Interviewer: The target is a PAS domain-containing protein from Nitrobacteraceae: MFNRQSKTDLQNASAQATAISRSQAIIEFNLDGTIIKANENFLKALGYTLDEIKGKHHSIFVEPAVHESVAYREFWGNLNRGEFQAGQFKRVAKGGREIWIEASYNPIMDKSGKPFKVIKFATDITARNSKASKPPEK

The starting design is a 65-residue minibinder: MSRQERFREALRRISELLRAGELTPELVEAIQRYLRENFTETQARILAAFLKYLAEEQRLREAQQ

Here is the predicted structure of the unmutated complex.
Amino acid sequence: MFNRQSKTDLQNASAQATAISRSQAIIEFNLDGTIIKANENFLKALGYTLDEIKGKHHSIFVEPAVHESVAYREFWGNLNRGEFQAGQFKRVAKGGREIWIEASYNPIMDKSGKPFKVIKFATDITARNSKASKPPEK
Amino acid sequence: MSRQERFREALRRISELLRAGELTPELVEAIQRYLRENFTETQARILAAFLKYLAEEQRLREAQQ
Repeated sequence: MFNRQSKTDLQNASAQATAISRSQAIIEFNLDGTIIKANENFLKALGYTLDEIKGKHHSIFVEPAVHESVAYREFWGNLNRGEFQAGQFKRVAKGGREIWIEASYNPIMDKSGKPFKVIKFATDITARNSKASKPPEK
Repeated sequence: MSRQERFREALRRISELLRAGELTPELVEAIQRYLRENFTETQARILAAFLKYLAEEQRLREAQQ
């Protein structure tokens, strides 16, 4: 029966989505870029505790030259207008350690369609960027 | 269209689909197949996590009604 197969497929898809979500680094921001909360995967990947970063600005994860740039202001401006941002980013972990992430920054809309927060899903790709299957930049 | 542009567009389309209506088993399966065939494993994981987040947000909003 198609209904039983469909129910099994939905249950399997939900279980897969849950497992993937548990393996993802997740962090939430106010529209001004200040940190609301972060999950354990994010904290471990970046080397922080929640107390160290809650309420601080996203720029603590970004090189000074980058977070002082026009492009960085435009990045947050785009998010404030409800525009999704996504790609591969170089970031700075605690102690200055370089990390590469693939991430999405997702504006979350209220009932009127106005953004009110940003949720970020990220995966550490530092080791994968060094693999032969990805062309080296140098 | 570049890979990064397709990735961003997929996020937007997922958001629109979920805001417009209830996620069906057929739509979930179709989205997951599309993701596996059109994105890297890492991108597909991010997109699936976003799908789950939006589905949970919808459930919470409905429970408040």

How does it sit?

Designer: Its helix 1 gathers around target F84, while helix 3 lies across the strands bearing target E102, I108 and F121. These structures are modelled, and every binding effect is computed from them rather than measured.

Interviewer: Round one changes the binder: R to M at position 19 and E to R at position 57. What happens?

Designer: R19 grazes target M109; E57 has no steady partner. The variant is predicted to bind much more weakly, with no reliable pose. Those sparse contacts don't explain why.

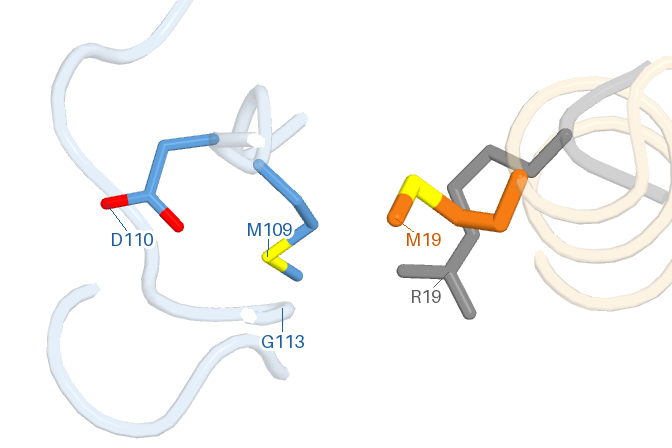
R to M at position 19 near target M109, with the old side chain gray, the new orange and target residues blue. Dashes in these pictures mark polar contacts in a single prediction; only those that persist from model to model count as bonds in the text.

Interviewer: And Y to D at position 53?

Designer: Y53 rests on target I108, I119 and F121 and hydrogen-bonds to K117. Predicted affinity decreases sharply. The pose becomes uncertain, probably because a short, charged side chain cannot cover that hydrophobic patch.

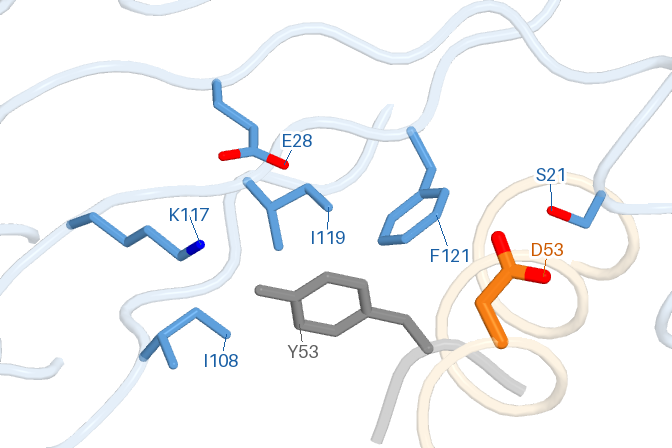
Y to D at position 53, with target I108, K117, I119 and F121.

Interviewer: What about F to M at position 50?

Designer: F50 touches target F84, N106 and F121. This comes out far behind in the prediction, without a settled pose. Methionine is also hydrophobic, so the ring's shape probably matters.

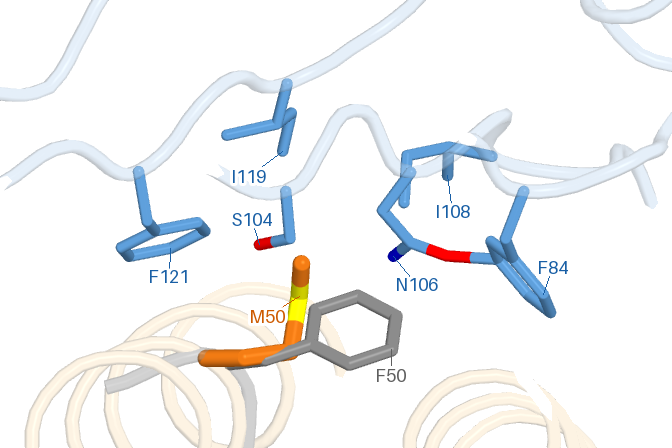
F to M at position 50, with target F84, N106 and F121.

Interviewer: Q to A at position 4, R to K at position 8 and T to I at position 42?

Designer: Q4 brushes target A86, G87 and E102, and R8 touches target F84. T42 meets target E102 and T123 and hydrogen-bonds to R128. Predicted affinity increases greatly, making this the running best. A4 has no steady contact, K8 meets target Q85 and A86, and I42 packs against target E102, T123, I125 and R128. Extra hydrophobic packing may help, though no substitution is isolated.

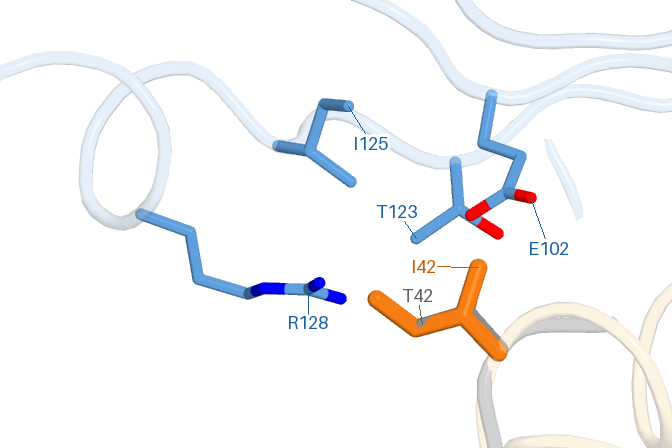
T to I at position 42, with target E102, T123, I125 and R128.

Interviewer: L to F at position 11 and I to V at position 42?

Designer: L11 touches target F84 and S104; I42 sits as just described. This is expected to be a much weaker binder, with no dependable placement. Phenylalanine may crowd its site, or valine may fall short.

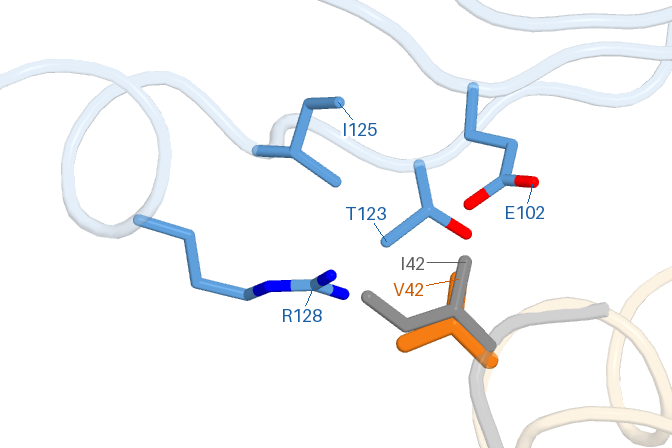
I to V at position 42, with target T123 and I125.

Interviewer: I to S at position 46, E to H at position 56 and R to Y at position 59?

Designer: I46 lies against target E102 and A103, E56 grazes target S14, and R59 lacks a steady partner. Predicted affinity decreases steeply. No clear pose emerges, perhaps because serine leaves a gap.

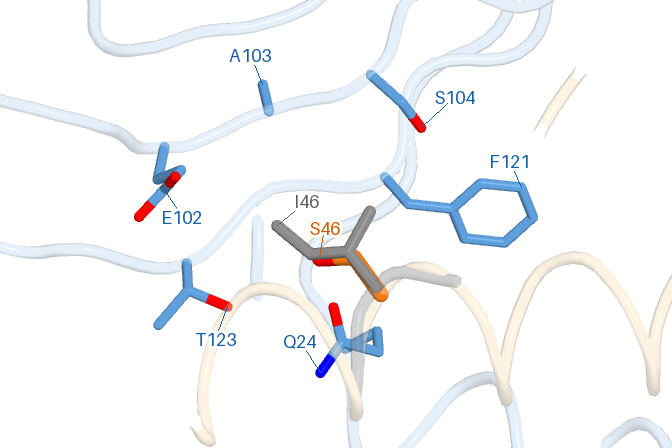
I to S at position 46, with target E102 and A103.

Interviewer: F to I at position 7, K to Q at position 8 and F to Q at position 50?

Designer: On the target, F7 touches A86, K8 touches Q85 and A86, and F50 touches F84, N106 and F121. The variant is predicted to bind far more weakly. Its pose is unresolved; as in round three, losing F50's ring could suffice.

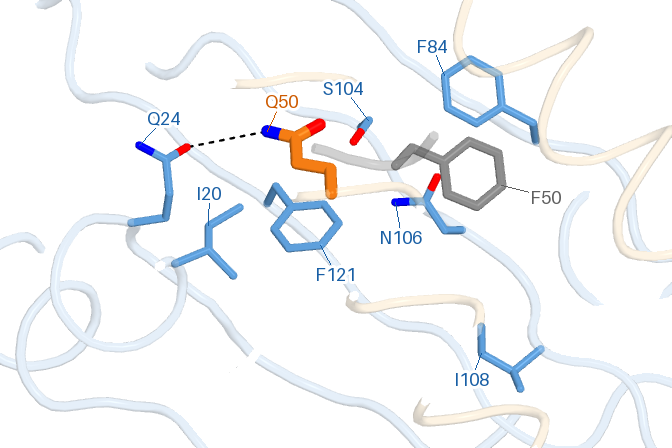
F to Q at position 50, with target F84, N106 and F121.

Interviewer: F to L at position 7 and Y to G at position 53?

Designer: F7 meets target A86; Y53 covers target I119 and F121. This comes out far behind in the prediction and cannot be placed reliably. Glycine probably uncovers the patch and may loosen the helix.

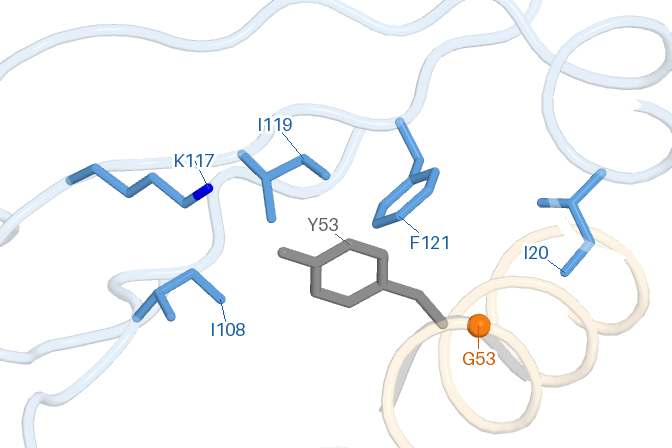
Y to G at position 53, with target I119 and F121.

Interviewer: I to F at position 46 and A to W at position 49?

Designer: I46 contacts target E102 and A103; A49 contacts target Q24 and F121. Predicted affinity decreases greatly. There is no convincing pose, suggesting too little room for one or both rings.

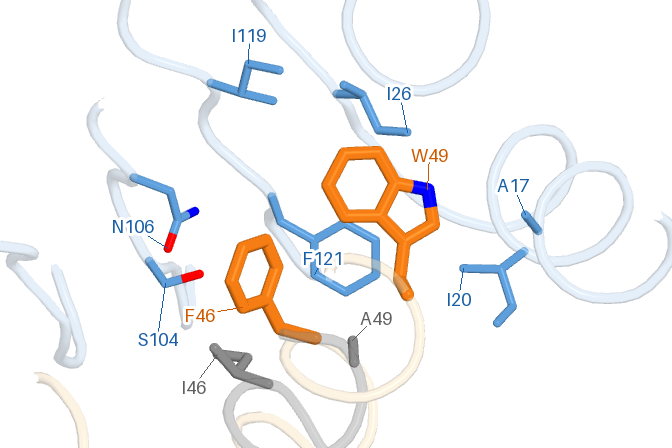
I to F at position 46 and A to W at position 49, with target I20, S104 and F121.

Interviewer: R to K at position 45 and E to R at position 57?

Designer: R45 skims target Q24; E57 still lacks a partner. This is predicted to bind more tightly and becomes the running best. K45 keeps that light touch, while R57 lies on target I108 and hydrogen-bonds to the M109 backbone. That plausibly outweighs I42 losing target I125. Round one also included R57, so its context seems to matter.

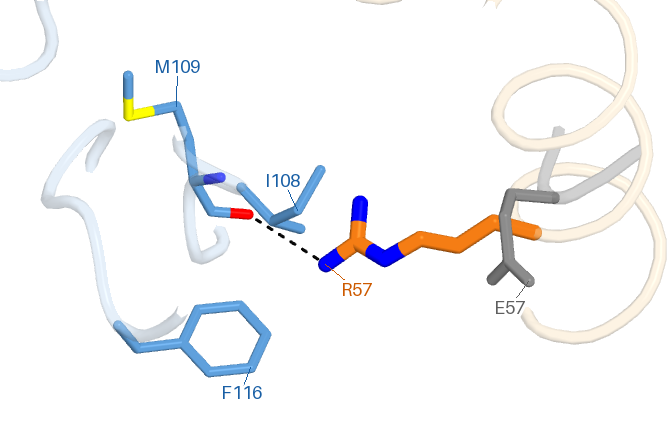
E to R at position 57, with target I108, M109 and F116.

Interviewer: R to D at position 12, F to N at position 50 and R to W at position 57?

Designer: On the target, R12 touches F84, F50 spans F84, N106 and F121, and R57 holds I108 and M109. This is expected to be a far weaker binder. The pose is uncertain, and any of the three losses could contribute.

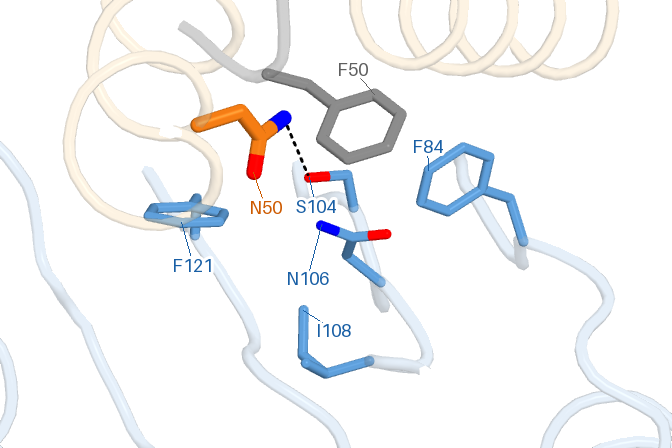
F to N at position 50, with target F84, N106 and F121.

Interviewer: K to E at position 8 and R to K at position 59?

Designer: K8 meets target Q85 and A86; R59 grazes target A13. Predicted affinity decreases sharply. Yet E8 touches target A86 and hydrogen-bonds to its backbone, while K59 has no steady contact. The contacts don't explain the drop; charge reversal might.

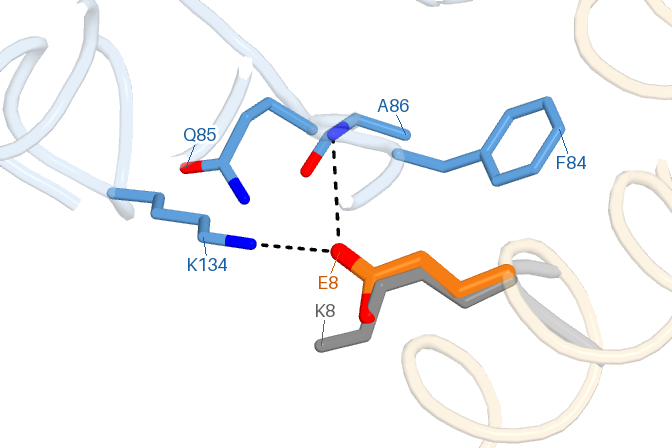
K to E at position 8, with target F84, Q85 and A86.

Interviewer: I to D at position 46, R to E at position 57 and L to F at position 60?

Designer: I46 touches target E102, R57 holds target I108 and M109, and L60 brushes target L10. This is predicted to bind much more weakly, without a trustworthy pose. Aspartate may repel target E102, and glutamate cannot donate arginine's hydrogen bond.

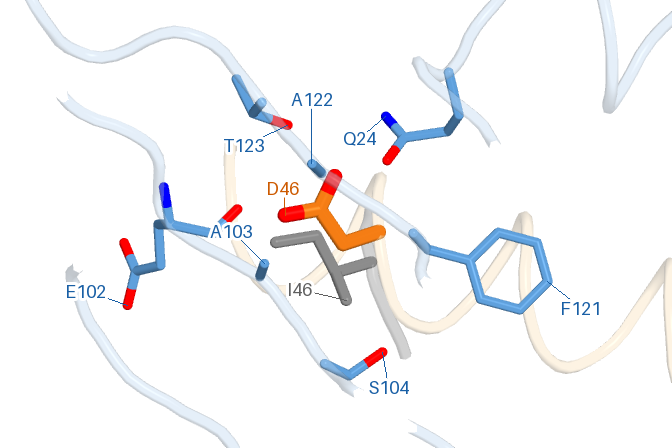
I to D at position 46, with target E102, A103 and S104.

Interviewer: R to W at position 61?

Designer: R61 lies against target K111, although both are positive. The variant comes out behind in the prediction. W61 makes no steady contact, so lost packing may outweigh any relief from repulsion.

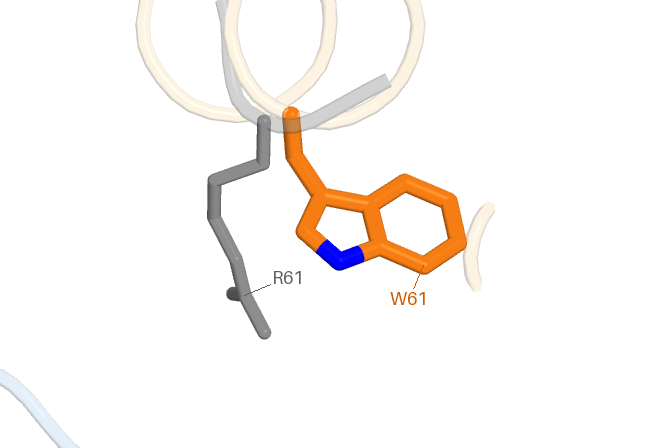
R to W at position 61, with no target residue close enough to draw.

Interviewer: R to M at position 19, alone?

Designer: R19 now has no steady target contact. Predicted affinity decreases. M19 has none either, and binder Q43 gains packing against target E102, so the contacts leave this unexplained.

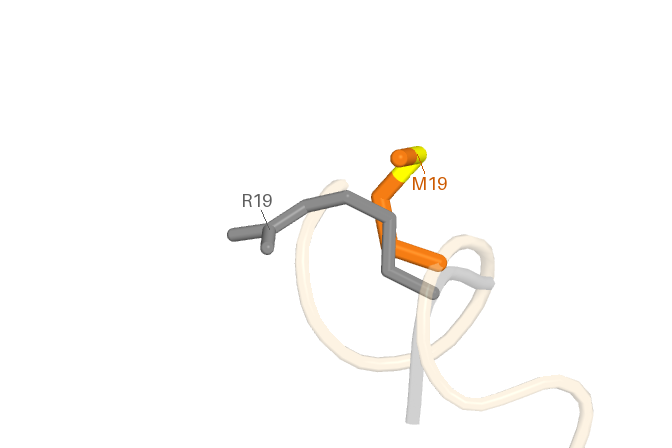
R to M at position 19, with no target residue close enough to draw.

Interviewer: F to M at position 7?

Designer: F7 touches target A86 and E102. This is expected to be a stronger binder and becomes the running best. M7 keeps only target A86, but I42 regains target I125, and I46 adds target A103 and S104. Flexible methionine may let helix 3 settle closer.

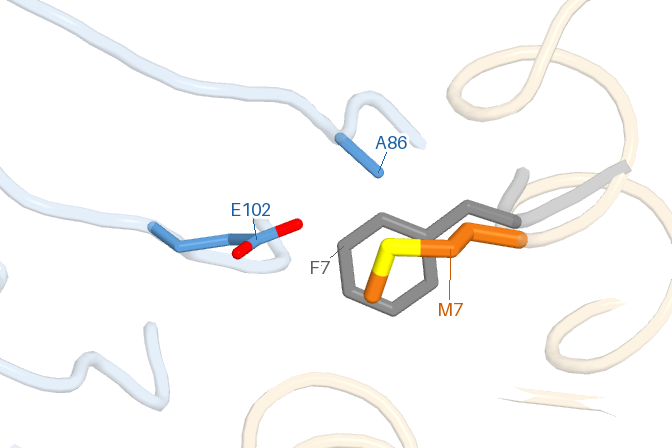
F to M at position 7, with target A86 and E102.

Interviewer: S to N at position 15 and R to W at position 61?

Designer: S15 touches target F84; R61 touches target K111. Predicted affinity is about unchanged, so the running best stays. Both replacements keep those partners, which may explain why W61 is tolerated this time.

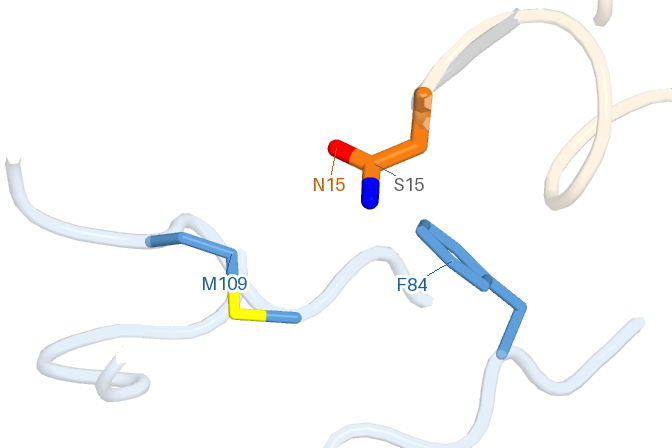
S to N at position 15, with target F84 and M109.

Interviewer: S to N at position 15 and Q to E at position 64?

Designer: S15 meets target F84; Q64 has no steady partner. This comes out about level in the prediction and is not kept. N15 retains the contact and E64 stays free. Binder R3 gains a salt bridge to target E102, without evident benefit.

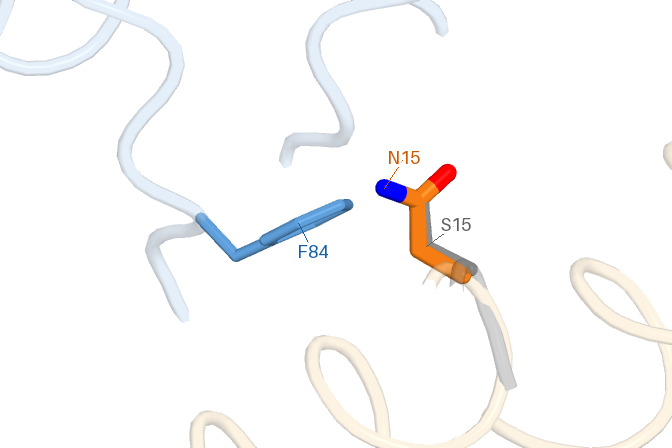
S to N at position 15, with target F84.

Interviewer: Which design is best overall?

Designer: The one carrying A4, M7, K8, I42, K45 and R57, predicted to bind far more tightly than the start, with a confidently modelled interface: MSRAERMKEALRRISELLRAGELTPELVEAIQRYLRENFTEIQAKILAAFLKYLAERQRLREAQQ

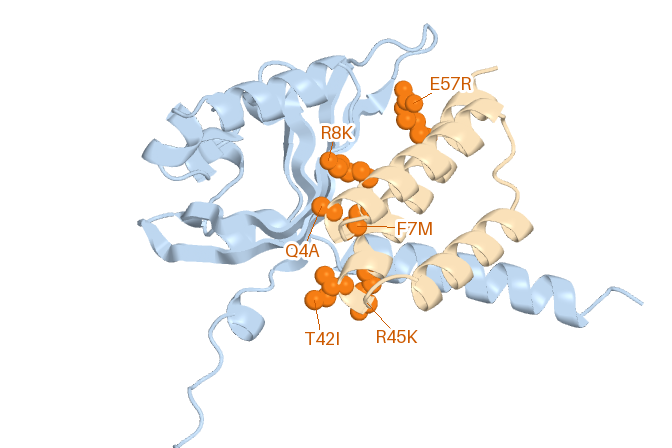
The final complex, with the target pale blue, the binder pale orange and side chains differing from the start as orange spheres.

Interviewer: What does this target want from a binder?

Designer: The predictions favor aromatic F50 and Y53 over the hydrophobic surface around target F121, isoleucines at 42 and 46 beside target E102, and probably a small residue at 49. At the edge, R57 offers both packing and a hydrogen bond to the target's backbone. On helix 1, they favor flexible M7 against target A86, with K8, L11 and R12 around target F84, while position 15 accepts serine or asparagine.

They disfavor removing either aromatic ring or putting methionine at 19. Less certainly, because these substitutions come in combinations, they disfavor bulky rings at 11, 46 and 49, and acidic side chains at 8, 12, 46 and 57.